Biochemist: The target is a DUF3037 domain-containing protein from Actinomycetes.

Target sequence: MSHVFEYALLRAVPRQDRGEFMNVGVLLYCSAVDFLRCKTHVDEDRLRALDPRIDLELLHDSLKLWCGACDGSTEAQVRETSLGQRFRWLTAPRSTLLQTSPTHTGRTTSPERDLDRLWRTLVLPPE

Starting minibinder sequence: DEYERYFRKAMELISEQYPDYKLDYFSPLPSKDGVKVYLIGTKRSKKITKYLTFEVLNGKVTVISEKTKIRKQ

A model of the two together, with the target as the first chain:
Amino acid sequence: MSHVFEYALLRAVPRQDRGEFMNVGVLLYCSAVDFLRCKTHVDEDRLRALDPRIDLELLHDSLKLWCGACDGSTEAQVRETSLGQRFRWLTAPRSTLLQTSPTHTGRTTSPERDLDRLWRTLVLPPE
Amino acid sequence: DEYERYFRKAMELISEQYPDYKLDYFSPLPSKDGVKVYLIGTKRSKKITKYLTFEVLNGKVTVISEKTKIRKQ
């Protein structure tokens, strides 16, 4: 049985005024099966080529907190916030080093498999 | 909405208590007693990073933790 899912790409944006970015992750939400997970990959060489002054330690620290919020590994009271609300908060537009793309929708029979597919095709370096 | 309210409170905190820092990361999360907000801010001229957690409860902002890291060249 297929279900609606939503996803967003996670972007590293070294200079918000220039608007240049590189995909560093993907977040996928599927309410029907209580699925909210992310997968990341940071290609440091490509990011340094984009901006030699990029703060990679800050990026990694930010990603750790962001992904921890996705799966609940950071200390939080999950009862008070649904996965849908968490997805909305994680994908809200912001002017920080770590940003998201617009949200996209699709249908899935396996959110885990689709998350891996999106990560491989959109986040890992192209062939 | 609620996300925007917490964002505004984070910006007010930074402007009042850490005026030389740029907000580099922001994430509100629910907690047992309110909403915890995780922040990372950087001081533009000195490669100093602050990691802040504060809590918003009944409109009141309390800083729970603060860590400062000096970055190497």

Structural biologist: All the structures and binding outcomes here are computed predictions, not measurements.

Biochemist: The first trial is Y25F + L29M. Binder Y25 lies against the target's S62, L65, W66 and L98, and binder L29 against its A69. What happens?

Structural biologist: Predicted binding is essentially unchanged, so the starting design remains the baseline. F25 keeps the same partners, suggesting the hydroxyl is dispensable here. M29 moves to the target's V78, R86, W89 and L90 with no net benefit.

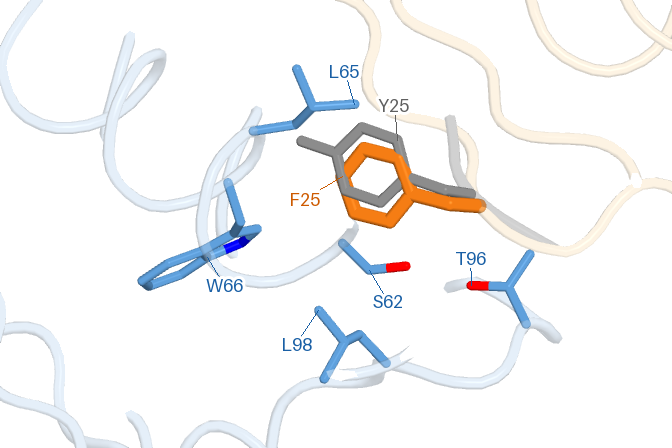
Y25F near target S62, L65, W66 and L98, with the old side chain gray, the new one orange and target residues blue. Each close-up shows one of several predicted models, with close polar atoms joined by dashes; a bond that most other predictions lack is treated as absent in the text.

Biochemist: What about F26V? That phenylalanine, in the binder's first strand, only grazes target R94.

Structural biologist: Predicted affinity is higher, and this becomes the baseline. The binder shifts, seating V26 against S62, L65 and W66 on a target helix, while binder Y25 moves toward target R94 and T96. The compact, strand-friendly valine probably fits where the ring could not.

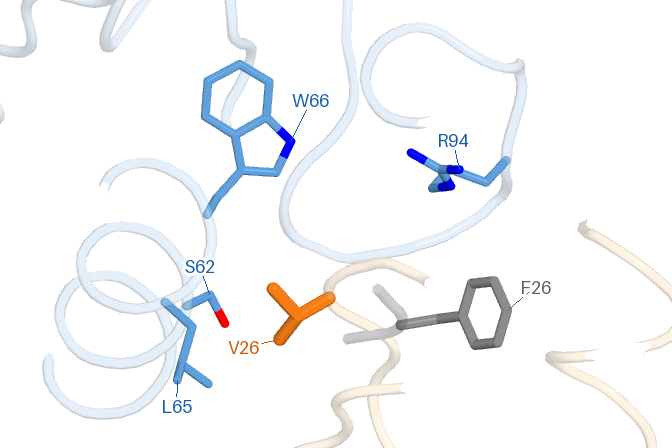
F26V with target S62, L65, W66 and R94.

Biochemist: K67, in the binder's fourth strand, forms salt bridges with target E57 and D61. How does K67M fare?

Structural biologist: It is a far poorer predicted binder, with no reliable placement on the target. Methionine is similarly long but uncharged, so this acidic patch likely needs the positive charge.

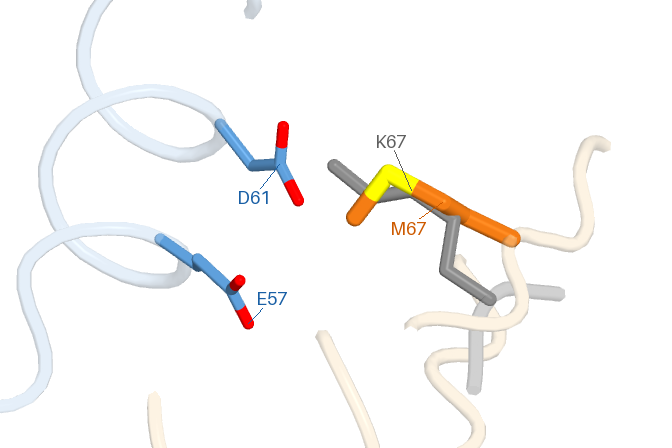
K67M with target E57 and D61.

Biochemist: And Y51W? This third-strand tyrosine hydrogen-bonds to target D55 and rests against D55, E57 and L58.

Structural biologist: Predicted binding is sharply reduced. Tryptophan keeps the hydrogen bond but packs only against target E57, and binder K69 loses its packing there. The larger ring seems to fit this site badly.

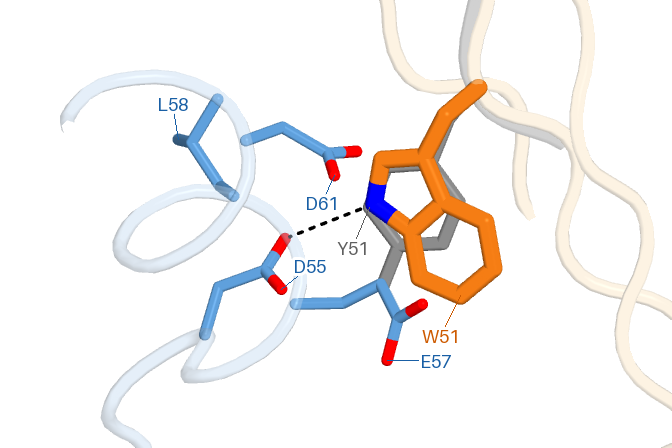
Y51W with target D55, E57, L58 and D61.

Biochemist: Binder D24, in the first strand, touches target L58 and hydrogen-bonds to the backbone of target L97. What does D24R do?

Structural biologist: Predicted affinity is much lower, and no dependable complex emerges. A long, positive side chain may be hard to accommodate where a short polar one sits.

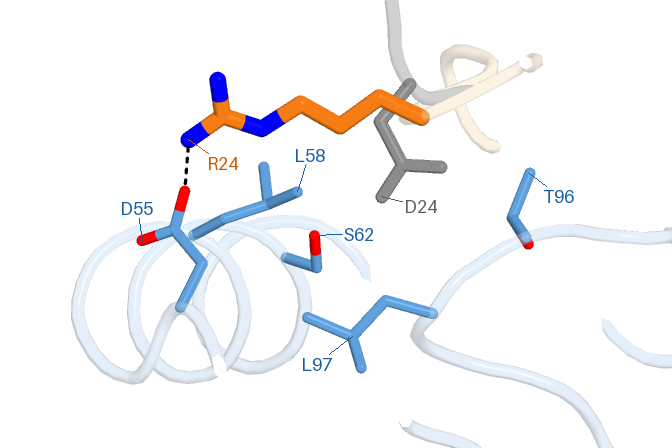
D24R with target D55, L58, S62, T96 and L97.

Biochemist: Then Y3W + D24R + V26S? Besides the same aspartate, this changes Y3 in the binder's helix, which touches target W89 and A92, and V26, on target S62, L65 and W66.

Structural biologist: Predicted binding is reduced. W3 keeps target W89 and R24 keeps target L58, but S26 leaves the target helix and binder Y25 slides back onto it. Losing valine's packing may contribute, though the contacts don't explain why the drop is milder than with D24R alone.

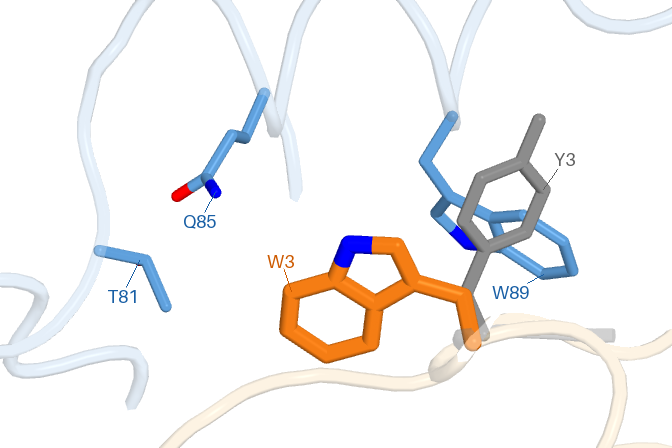
Y3W with target T81, Q85 and W89, the old binder superimposed on the new pose.

Biochemist: In the binder's second strand, K36 makes a salt bridge with target E75. What comes of K36T?

Structural biologist: A much poorer predicted binder, whose position on the target is uncertain. Threonine is short and neutral, so the missing charge pair is a plausible cause.

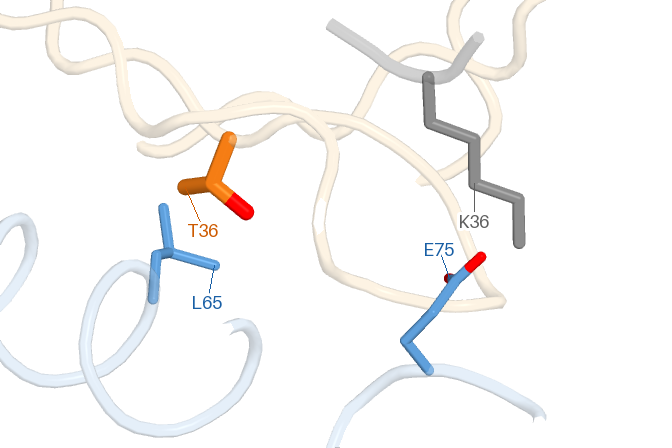
K36T with target L65 and E75, the variant superimposed on the earlier pose.

Biochemist: How about S27L + T42A? Binder S27 only brushes target W89 and L90, and binder T42 is just within reach of target D55 and L58.

Structural biologist: Predicted affinity is far lower, with no trustworthy bound arrangement. Such faint contacts don't explain the loss, and neither mutation can be blamed individually.

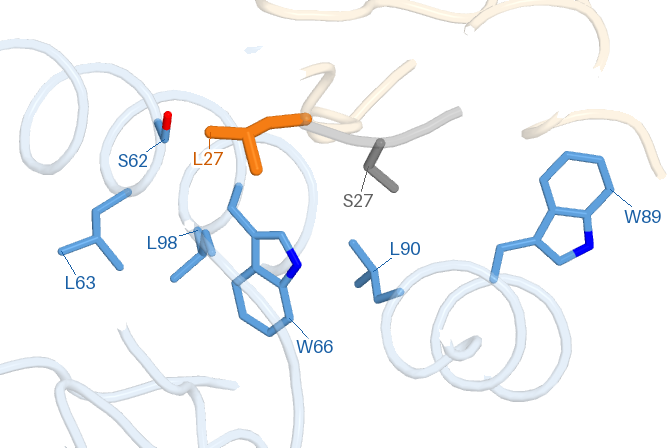
S27L with target S62, W66, W89 and L90, the variant superimposed on the earlier pose.

Biochemist: Binder L29 now sits on target A69 and L90, while binder K69 packs and forms a salt bridge with target E57. What about L29F + K69H?

Structural biologist: Predicted binding is reduced. F29 reaches no new partners, and H69 hardly meets target E57. The lost salt bridge is a likely factor, although the pair doesn't isolate it.

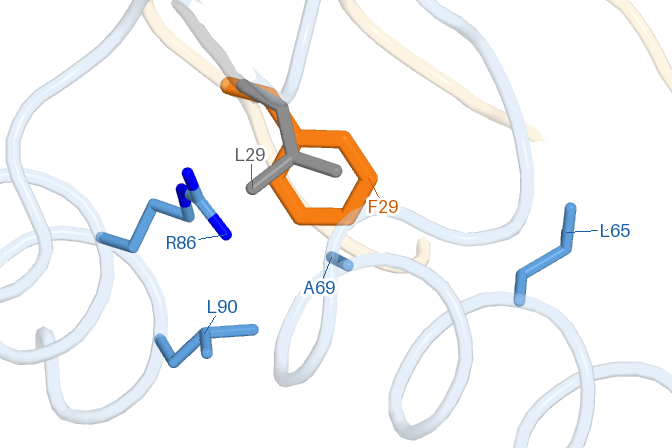
L29F with target L65, A69, R86 and L90.

Biochemist: And Y6A + K32A? Y6, on the binder's helix, leans on target W89, and K32, in a binder loop, skims target Q77.

Structural biologist: This is a poorer predicted binder. A6 has no consistent contact, A32 only grazes target E80, and binder V35 loses target W89. Thinner packing around that tryptophan may account for it, though K32A could contribute.

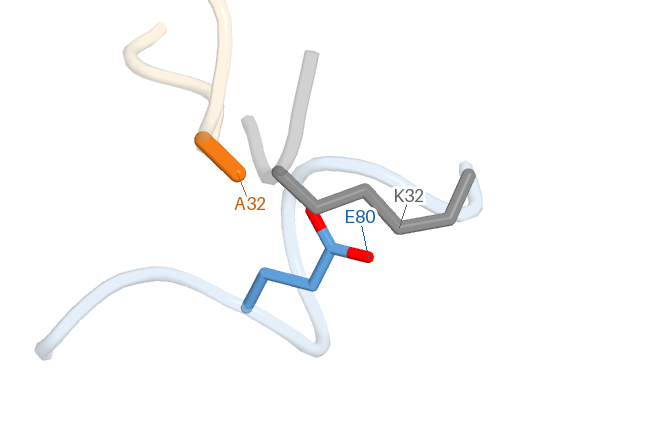
K32A with target E80, the old binder superimposed on the new pose.

Biochemist: What does D24L + Y25F + K32I give? On the target, the aspartate meets L58 and the L97 backbone, the tyrosine R94 and T96, and the lysine, faintly, Q77.

Structural biologist: Predicted binding is greatly reduced, and the complex is too uncertain to read contacts from. Leucine's side chain cannot hydrogen-bond as aspartate's does, but any of the three mutations could be involved.

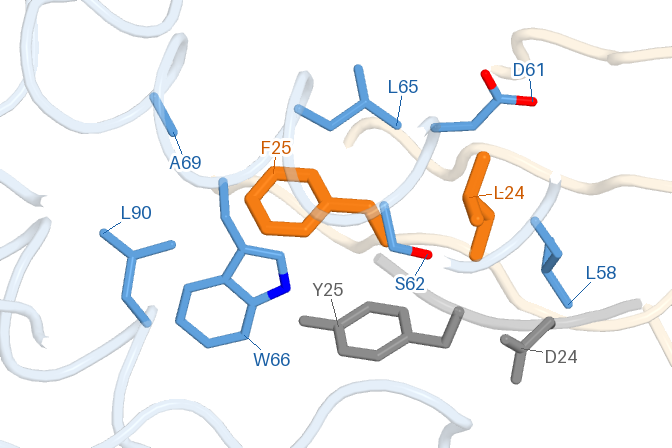
Y25F and D24L with target L58, D61, S62, L65 and W66.

Biochemist: And Y3L + D24N? The tyrosine again starts on target W89 and A92, and the aspartate on target L58 and L97.

Structural biologist: Predicted binding is improved, and both mutations enter the baseline. L3 retains target W89, N24 retains target L58 without the backbone hydrogen bond, and binder L29 gains target R86. The contacts offer no clear explanation, but shedding a negative charge near the target's acidic patch may help.

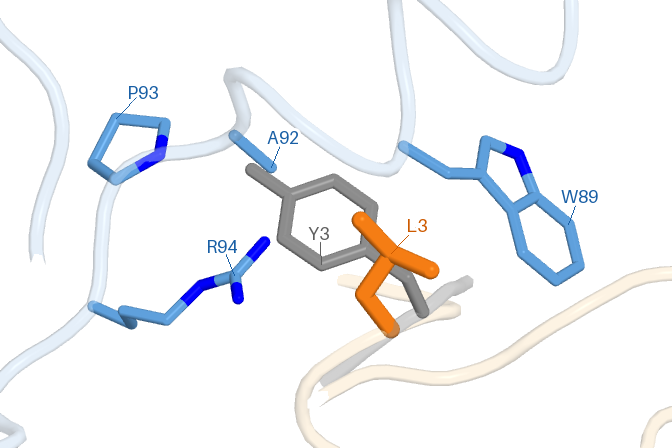
Y3L with target W89, A92, P93 and R94.

Biochemist: With binder L3 resting on target W89, what does the reversal L3Y do?

Structural biologist: Predicted affinity is about the same, so the baseline keeps L3. Tyrosine regains target A92, while binder Y38 loses target L65. Since either residue serves at position 3, D24N probably supplies the preceding gain.

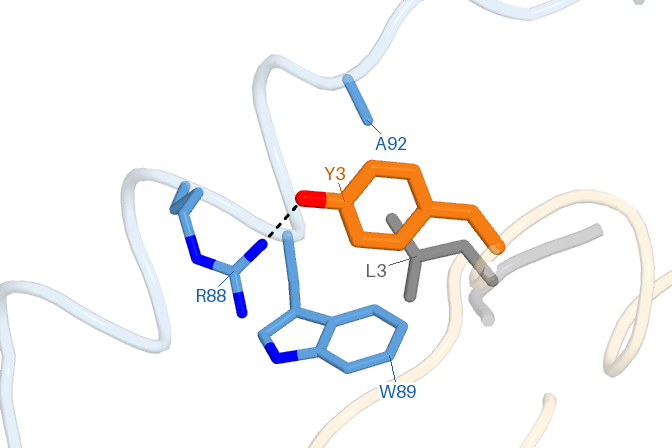
L3Y with target R88, W89 and A92.

Biochemist: How does T42S fare? That second-strand threonine makes only glancing contact with target D55.

Structural biologist: Predicted affinity is lower. Serine grazes D55 too, but binder Y38 loses target L65. Threonine's branched side chain may help by steadying the binder's sheet.

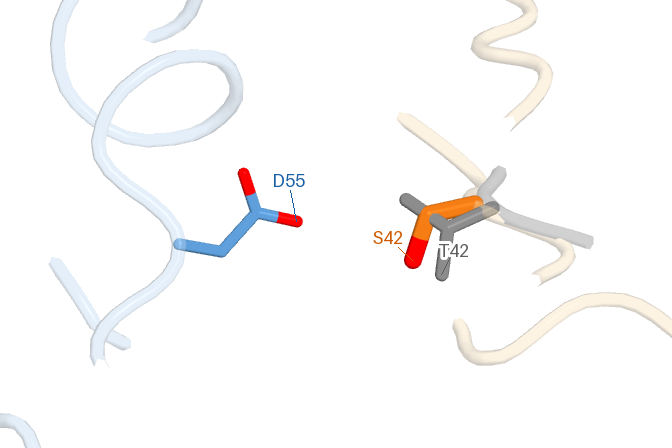
T42S with target D55.

Biochemist: What about L3I + N24L, where the old residues touch target W89 and L58, respectively?

Structural biologist: That makes a far poorer predicted binder, with no convincing docked position. Both variants with leucine at 24 fare badly, hinting at a preference for a small polar residue, though neither changes that position alone.

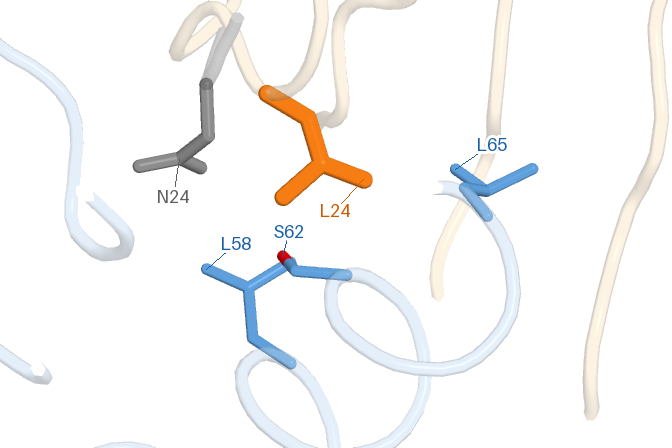
N24L with target L58, S62 and L65.

Biochemist: Binder P28 lies against target W89, and binder L29 against target A69 and R86. What follows from P28I + L29P?

Structural biologist: Predicted binding is reduced. I28 still meets target W89, but P29 keeps only target A69, and binder V35 comes away from W89. Moving the proline probably reshapes this end of the strand.

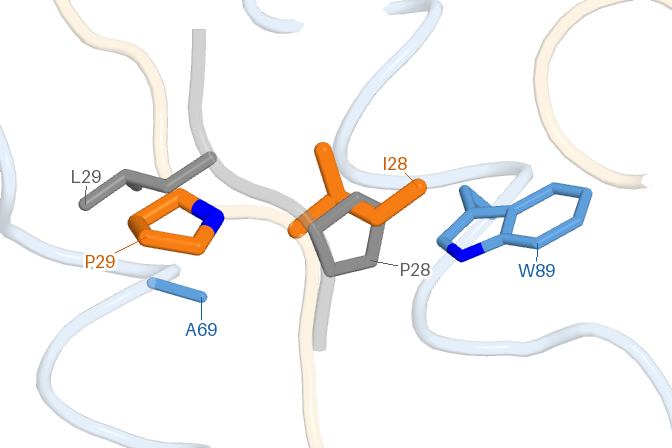
L29P and P28I with target A69 and W89, the old binder superimposed on the new pose.

Biochemist: And Y25L + I40R? Binder Y25 touches target T96, while I40, in the second strand, nestles among target L58, D61, S62 and L65.

Structural biologist: Predicted affinity is much lower, and the binder has no well-defined placement. Forcing a long, charged arginine into isoleucine's snug site is a plausible cause, though Y25L may share responsibility.

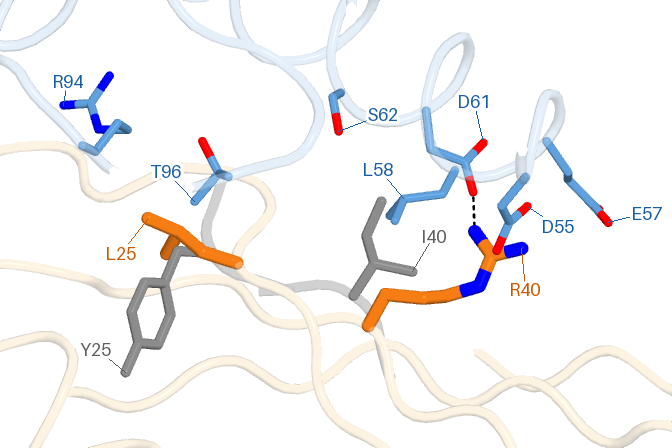
I40R and Y25L with target L58, D61, S62, R94 and T96.

Biochemist: What does Y51G do, given the tyrosine's hydrogen bond to target D55 and its packing against D55, E57 and L58?

Structural biologist: Predicted binding is severely reduced, leaving no reliable complex. Glycine removes the whole side chain and may loosen the strand. Together with Y51W, this suggests that tyrosine's particular shape matters.

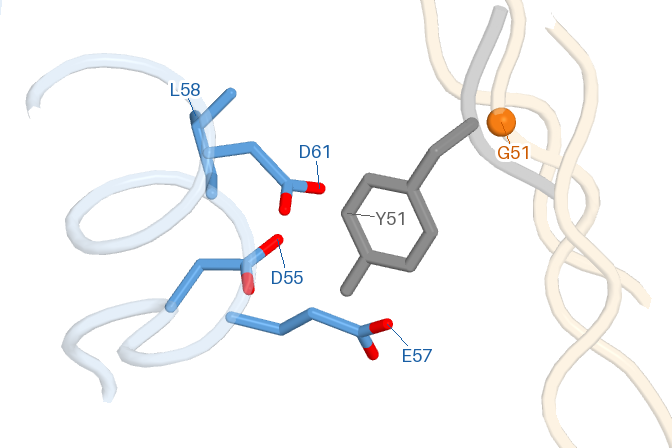
Y51G with target D55, E57, L58 and D61.

Biochemist: How about L3Y + Y25P + S27F? On the target, the leucine touches W89, the tyrosine touches T96, and the serine just brushes A69, L90 and R94.

Structural biologist: Predicted affinity is much higher, making this the baseline. F27 packs against target L65, W66, A69 and L90. P25 keeps target T96, which binder F7 now also reaches, and Y3 regains target A92. Filling the hydrophobic patch with a ring is a likely reason, and proline may stiffen the neighboring backbone, but their effects aren't separated. The earlier S27L + T42A result cautions that hydrophobicity alone may not suffice.

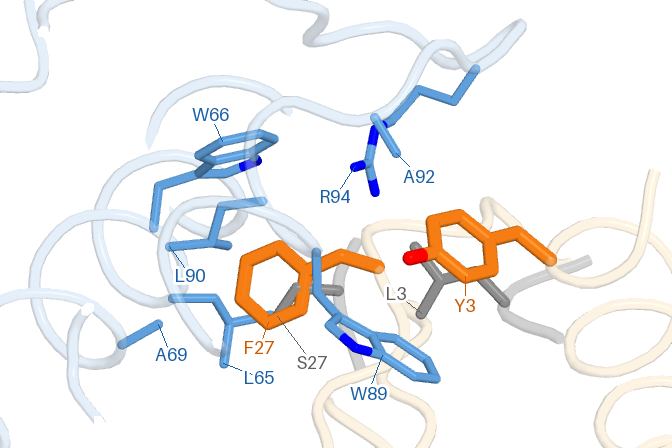
S27F and L3Y with target L65, W66, A69, W89, L90 and A92.

Biochemist: Which design ranks highest overall?

Structural biologist: That one. It differs from the start by D24N + Y25P + F26V + S27F and is a far better predicted binder, with a confidently modelled interface.

Final sequence: DEYERYFRKAMELISEQYPDYKLNPVFPLPSKDGVKVYLIGTKRSKKITKYLTFEVLNGKVTVISEKTKIRKQ

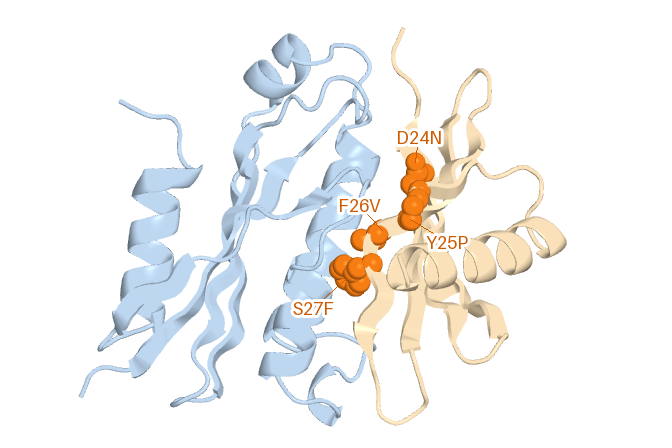
The final complex, with the target pale blue, the binder pale orange and side chains that differ from the start as orange spheres.

Biochemist: So what does this target want from a binder?

Structural biologist: The predictions favor a hydrophobic center with a charged edge. In the center, the binder's compact V26 and aromatic F27, following P25, cover the target's L65, W66, A69 and L90 patch, while its aliphatic I40 sits between target L58 and L65. Binder Y3, Y6, P28, P30 and V35 surround target W89, with leucine also tolerated at position 3.

At the edge, the target's acidic D55, E57 and D61 are best matched by binder tyrosine at 51 and lysines at 67 and 69, with a small, neutral, polar asparagine at 24. The predictions also favor keeping binder K36 and T42, although neither is prominent in the final interface. They argue against removing those lysines, enlarging or deleting the ring at 51, or placing arginine at 24. Less certainly, because these come from combined mutations, they disfavor leucine at 24, serine at 26, arginine at 40 and moving the proline from 28 to 29.